The nanobody in this run covered a patch of a Myxococcus DcrB-related protein where a helix lies alongside several β-strands. The strands offer mostly aliphatic side chains, while the helix and nearby loops mix nonpolar residues with glutamines and a histidine.

Target sequence: MSPRNSLRHGALTLSLPEGWQDTSQVIALGPEDGGFRPSVVVSVEPVKPSETAQQLAARMLSSIQQHAQSLTLLSERQVTHGDKVGVQREYILTLQGARIAQLQFCTVKEGMGLTFTFSQREDRFRATRAVGEAVFAQARVGGALEATPPRLGFIRA

Starting nanobody: QVQLVESGGGLVQAGGSLRLSCAASGRTSGLLRMGWFRQAPGKEREFVAAIGLRVGSTYYADSVKGRFTISRDNAKNTVYLQMNSLKPEDTAVYYCAATAFPAPVHEEELYAYWGQGTQVTVSS

Structure prediction before any mutation:
Amino acid sequence: MSPRNSLRHGALTLSLPEGWQDTSQVIALGPEDGGFRPSVVVSVEPVKPSETAQQLAARMLSSIQQHAQSLTLLSERQVTHGDKVGVQREYILTLQGARIAQLQFCTVKEGMGLTFTFSQREDRFRATRAVGEAVFAQARVGGALEATPPRLGFIRA
Amino acid sequence: QVQLVESGGGLVQAGGSLRLSCAASGRTSGLLRMGWFRQAPGKEREFVAAIGLRVGSTYYADSVKGRFTISRDNAKNTVYLQMNSLKPEDTAVYYCAATAFPAPVHEEELYAYWGQGTQVTVSS
């Protein structure tokens, strides 16, 4: 049985048993910057075959707007990052008195919705947003399931 | 818009156990994660544990791994923190928090909602 369900981190690929789900959170943290560590988080979820990147982005924004005390949308546009086409937006959240900027890119590939989110303090965002975009542009999606060990492989903690 | 109510704190001897609960009410649709932070006297608040509300992934601070277990009851919009093998160092006010924003689990600035906190005191 070929693995159709796997988790990948760098050179590590795990074949998951039937019915198991990849629940890993892919996080990259930057150096501390004025008491805040910028980050990129990648979220993965299954989507219906007809769901577009625009629809995924719209429902993500709806949830964020529902729960933010204040949200200022700075931009939203279609973007291509390598072979990934999707919707990218920039916004400022006000939460607990802190102002956090997020650069977010939503794309759909092979039935999976992918959301890349770069987070930074508002006052550092303009100077550092290109770092987040570079991470999005360099990300590779799919394609590493060949020669995966049997489904009883080890799980990294 | 979302209220979080903690319960289950108290005084316990070292080596003992407590179970904390956090009930979420209000407009909980779209929440992605709930978790626990704690603050000991004179210290900064620190991450303890979190659970994803969509898939159920769990995350723990190194200091509590193997001793604490986070779980959830989706029907009740409630998360639990089972705290075993408690140590005096675990003494703190424990806060429940929730977020709808993609973010690292320990980034407290991106948690939208916070409970009032419940005191846990571990005596030697």

Structures and binding effects alike came from computed models of the interface, not from measurement. Numbering is sequential along each chain, and edits always refer to the binder.

## Variant 1

A103P with Y111T made predicted binding much weaker. In CDR3, the A103 backbone had hydrogen-bonded to target Q25, whereas Y111 only grazed target Q96. Proline lacks an amide hydrogen and restricts the backbone, so it may have broken that bond, but the variant could not be placed reliably.

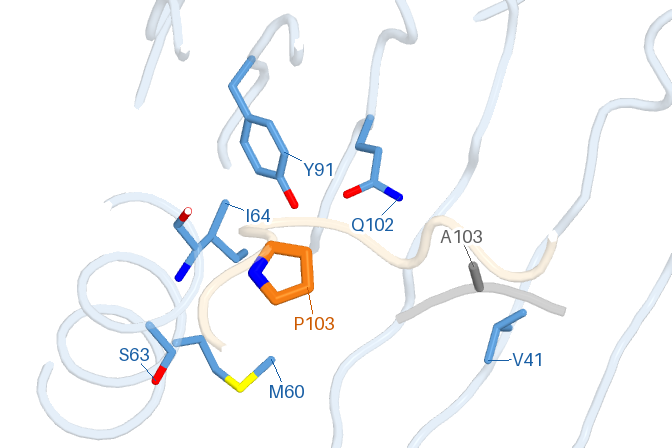
A103P laid onto the earlier pose, with the old side chain gray, the new one orange and target residues, including V41, M60 and Q102, blue. These views use one predicted model apiece and draw its polar contacts as dashes; the text counts only contacts that most of the models share.

## Variant 2

S29G, A103T, P104F and E107D were together predicted to impair binding. P104 had rested on target strand residues I27, S39 and V41, where phenylalanine may be too bulky. S29 and A103 had both supplied backbone hydrogen bonds, however, and without a dependable pose the cause stayed open.

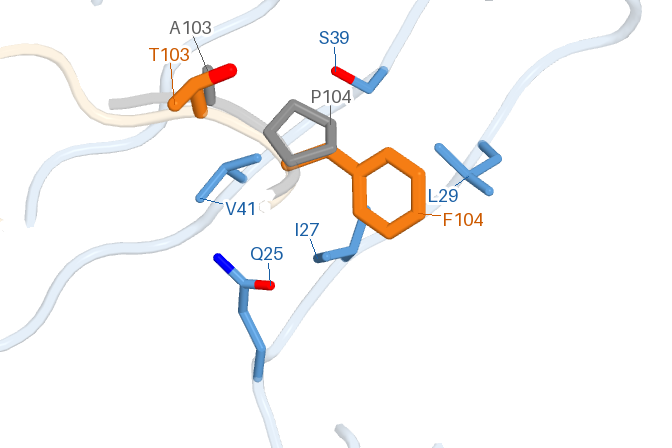
P104F and A103T beside target Q25, I27, S39 and V41.

## Variant 3

With F101I and L110F, the nanobody was more likely to bind, by the model. I101 kept the contacts with target I64, L93 and L95 while giving up H67 and A68. F110 retained target I100 and also reached F36 and S119. Elsewhere, binder P102 gained target I64, and binder R27 slipped off target Q66. The larger ring at 110 plausibly buried more nonpolar surface, though neither edit was tested alone. This became the working design.

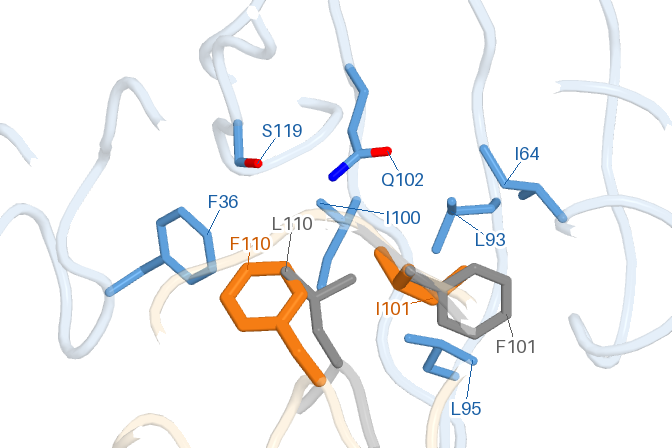
F101I and L110F among target F36, I64, L93, L95 and I100.

## Variant 4

R27Q, S57I, P102T and Y113L brought a large predicted loss. P102 had touched target I64 and T117, with its backbone bonded to Q102, and Y113 had both leaned on and hydrogen-bonded to target H67. No trustworthy pose emerged, but threonine would loosen the loop, and leucine has no hydroxyl to offer the histidine.

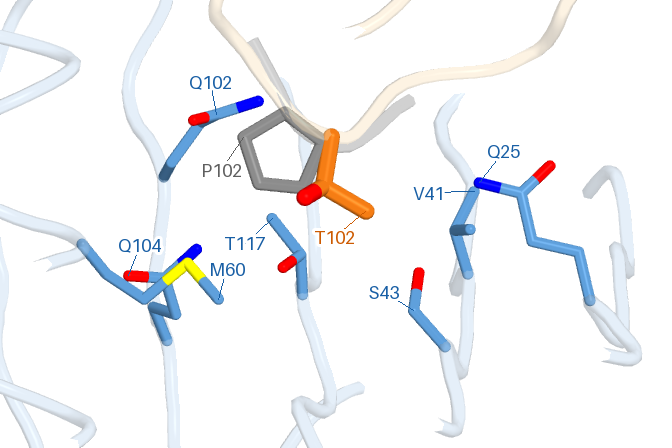
P102T near target M60, Q102 and T117.

## Variant 5

The variant carrying L31Y, V105I, F110Y and Y113V was expected to be a much weaker binder. L31 and Y113 had both lain against target H67, V105 against Q25, and F110 against F36, I100 and S119. The new contacts were uncertain, but disturbing the histidine's partners or adding a hydroxyl to a mostly nonpolar patch could each have been costly.

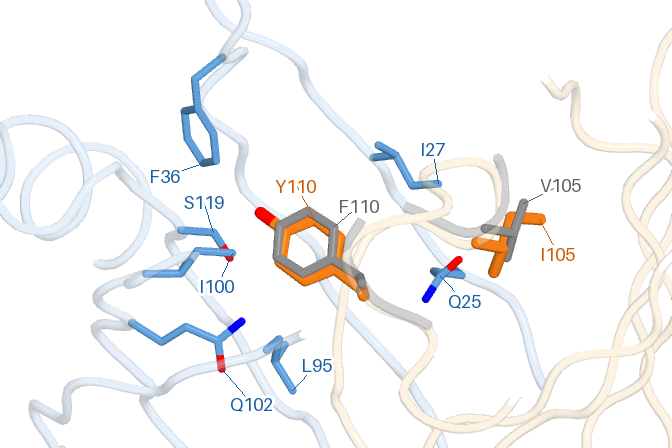
F110Y and V105I with target Q25, F36, I100 and S119.

## Variant 6

Combining R33I, R54P, I101F and A103P left the nanobody far less likely to bind, by the model. The edits removed the arginine that paired with target E45, restored the starting ring at 101 and again put proline where the backbone met target Q25. The proline at 103 was a suspect shared with variant 1, although no settled pose was available to check.

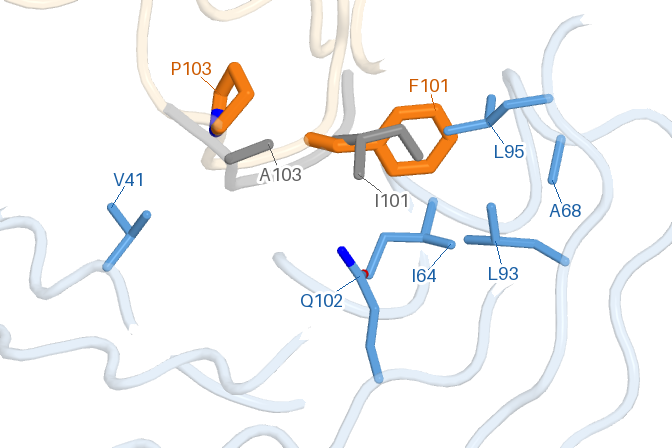
I101F and A103P near target V41, I64, L93 and L95.

## Variant 7

Predicted binding was much weaker after G30V and Y59N. G30 had only skimmed target S63 and H67, while Y59 in CDR2 had covered target S24 and Q25. The modelled complex was unreliable, but valine may have crowded the helix, and asparagine would cover less surface than tyrosine.

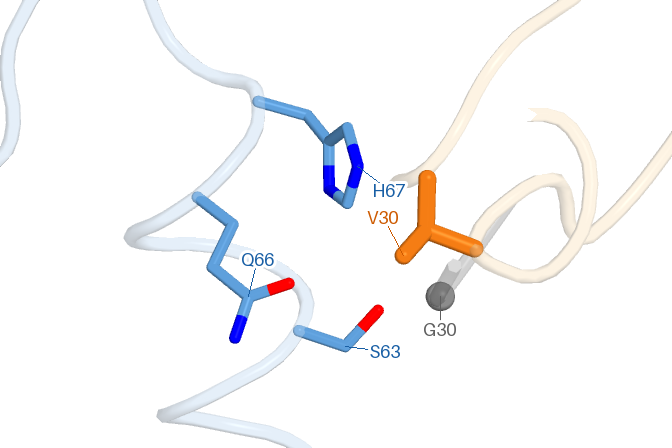
G30V beside target S63, Q66 and H67.

## Variant 8

L31Y, A100L, P102L and H106D were predicted to impair binding severely. A100 had fitted against target S63 and H67, and neighbouring P102 had spanned target helix and strand. Two leucines may have overfilled this space, though the model could not position the variant with any certainty.

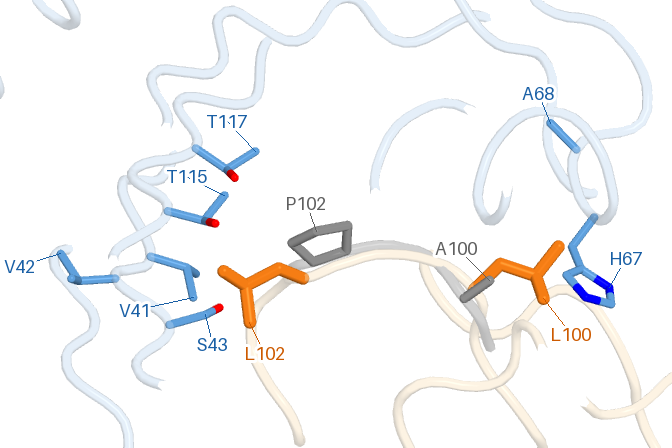
P102L and A100L laid onto the earlier pose, with target V41, H67, A68 and T117.

## Variant 9

G30S with A112D gave a large predicted loss. Both original residues had made only glancing contact, which did not explain the result, and the new pose was uncertain. CDR1 may need glycine's flexibility, or aspartate may be unwelcome near target L95.

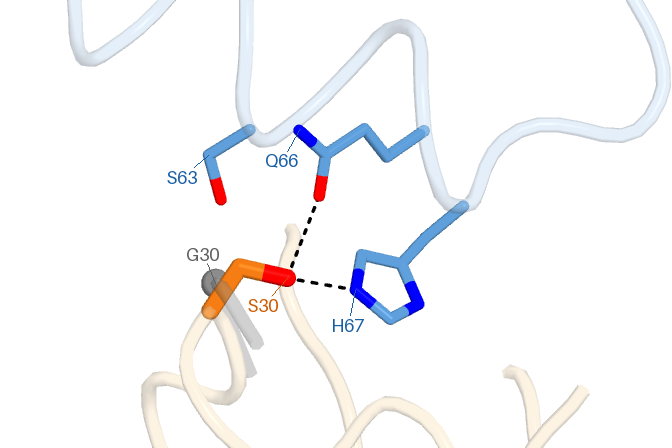
G30S next to target S63, Q66 and H67.

## Variant 10

With G30M and L31F, the nanobody was expected to be a far weaker binder. Both edits added bulk where CDR1 had approached target H67, and no clear binding mode remained. Valine, serine and methionine at 30 had now all accompanied large predicted losses, suggesting a preference for glycine, although each came with another edit.

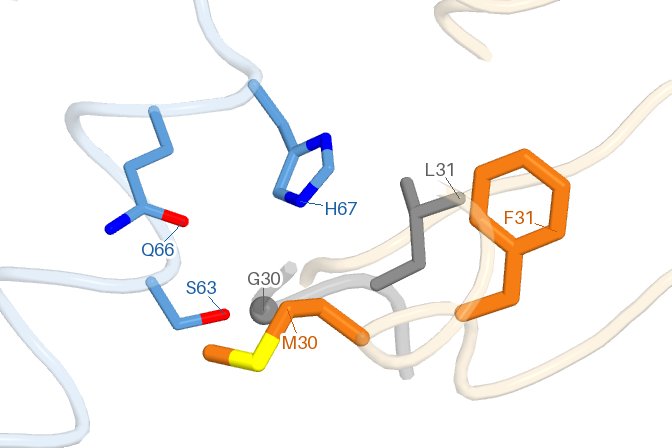
G30M and L31F alongside target S63, Q66 and H67.

## Variant 11

S29Y, G30S, V55M and A103L together weakened predicted binding sharply. S29 and A103 had bonded through their backbones to target H67 and Q25, respectively, and V55 had sat against target E45. Every replacement was larger, so crowding is plausible, but the pose was too doubtful to locate it.

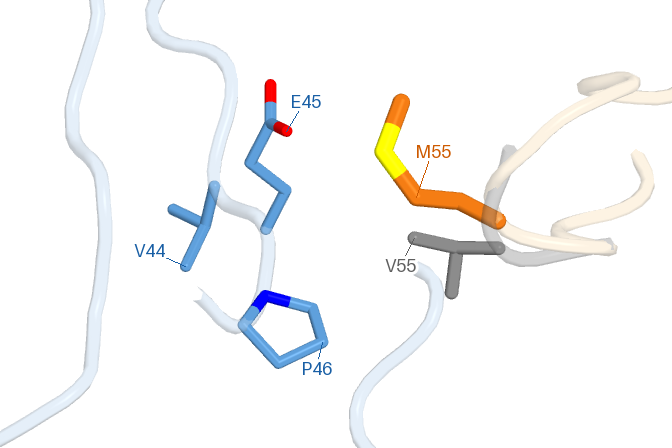
V55M laid onto the earlier pose, near target V44, E45 and P46.

## Variant 12

S57N and E109L were predicted to improve binding. Position 57 made no lasting target contact before or after. E109 had merely brushed target F36, L95 and Q96, whereas L109 nestled against F36, L95 and I100 and bonded through its backbone to Q96. Exchanging a carboxylate for a hydrocarbon in this greasy patch is the likelier explanation, though it was not isolated. Both edits entered the working design.

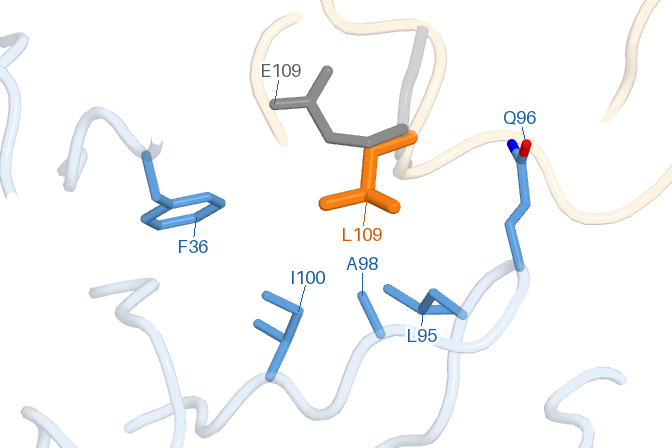
E109L among target F36, L95, Q96 and I100.

## Variant 13

L32K, R54K, N57S and A103G produced a predicted gain. The contacts gave no clear reason. K54 lost both the salt bridge to target E45 and the unfavorable closeness to target R59, but K32 brought its own positive charge near R59. G103 kept the backbone bond to target Q25, and position 57, back to serine, still made no steady contact. Binder I101 gained target A68, while F110 lost target F36 and I100. All four edits were carried into the working design.

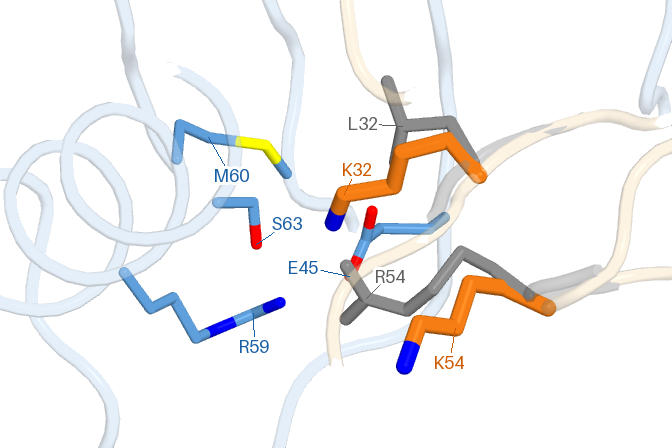
R54K and L32K with target E45, R59 and M60.

## Variant 14

L31Y with E108Y made the nanobody less likely to bind, by the model. Y31 lay on target H67 as leucine had, and Y108 kept the backbone bond to target Q96, so neither ring added a contact. Binder R27 gained a bond to the target Q66 backbone, while A100 lost target S63. These small shifts did not clearly account for the outcome.

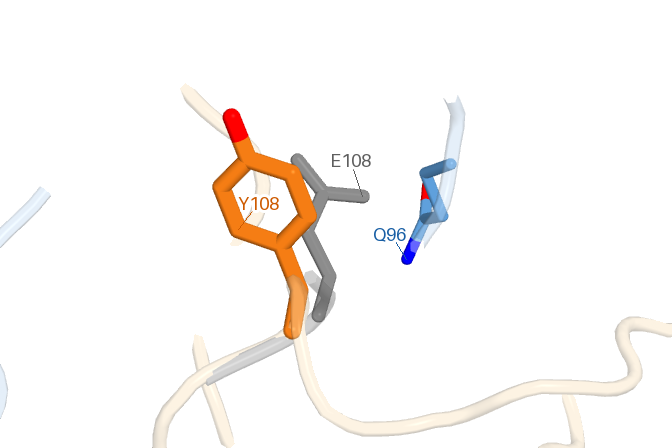
E108Y beside target Q96.

## Variant 15

Predicted binding was weaker with T28I, K32N, A100Y and G103N. Y100 reached target I64 and A68 as well as H67, but binder I101 lost target A68 and L93, and P102 traded target I64 for M60. The tyrosine seems to have displaced its neighbours. N103 kept the bond to target Q25, and removing the charge near target R59 did not rescue the combination.

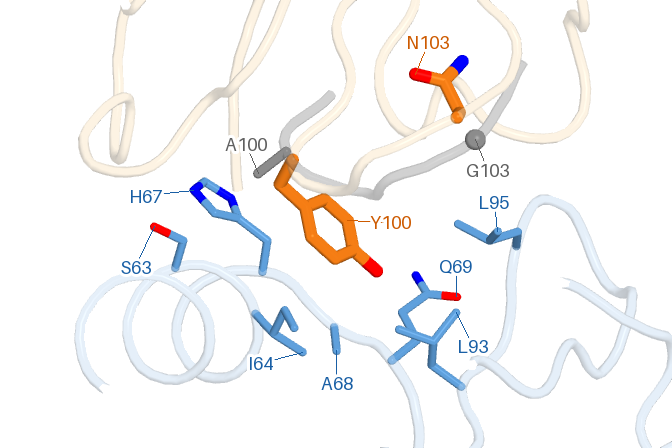
A100Y and G103N with target I64, H67, A68 and L93.

## Variant 16

L31Q and I101P led to a large predicted loss. P101 still touched target L93 and L95 but no longer reached I64 and A68 on the helix, and binder A100 lost target S63. New polar contacts appeared, from binder Q31, G30 and K32 to target H67, S63 and E45, respectively. They apparently could not replace the lost nonpolar packing.

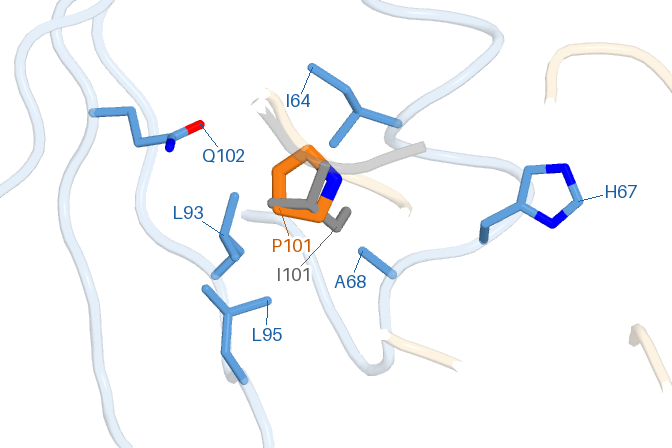
I101P among target I64, A68, L93 and L95.

## The final design and what the target favors

Variant 13 was the best design, with predicted binding much stronger than at the start and a confidently modelled interface. It carried L32K, R54K, F101I, A103G, E109L and L110F.

Final nanobody: QVQLVESGGGLVQAGGSLRLSCAASGRTSGLKRMGWFRQAPGKEREFVAAIGLKVGSTYYADSVKGRFTISRDNAKNTVYLQMNSLKPEDTAVYYCAATAIPGPVHEELFYAYWGQGTQVTVSS

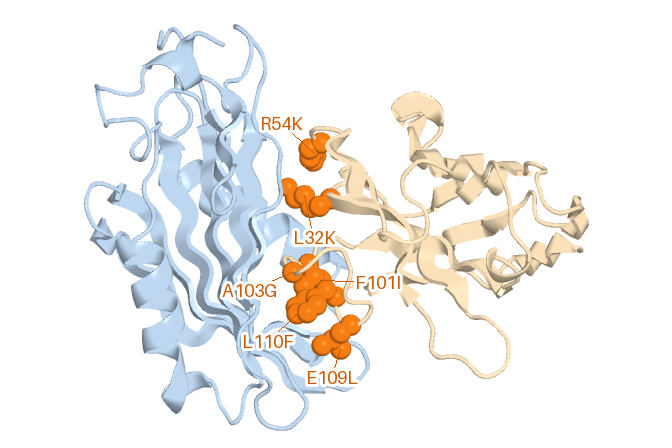
The final complex, with the target pale blue, the binder pale orange and side chains that differ from the start as orange spheres.

The predictions favor an interface carried by a largely nonpolar CDR3. Isoleucine at 101 spans target I64 and A68 on the helix and L93 and L95 on the strand, and prolines at 102 and 104 also rest on the strands. Leucine at 109 and phenylalanine at 110 together cover target F36, L95, I100 and S119. Backbone hydrogen bonds secure the loop, from binder 103 and 105 to target Q25 and from binder 108, 109 and 111 to target Q96. Binder S29, L31, A100 and Y113 surround target H67.

They also favor small residues at the close approaches: glycine at 30, alanine at 100, and glycine or alanine at 103. They argue against bulk at those sites, aromatics at 31, proline at 101 or 103, and replacing P102 or Y113. Every variant combined several edits, so these preferences are inferences from the overall pattern.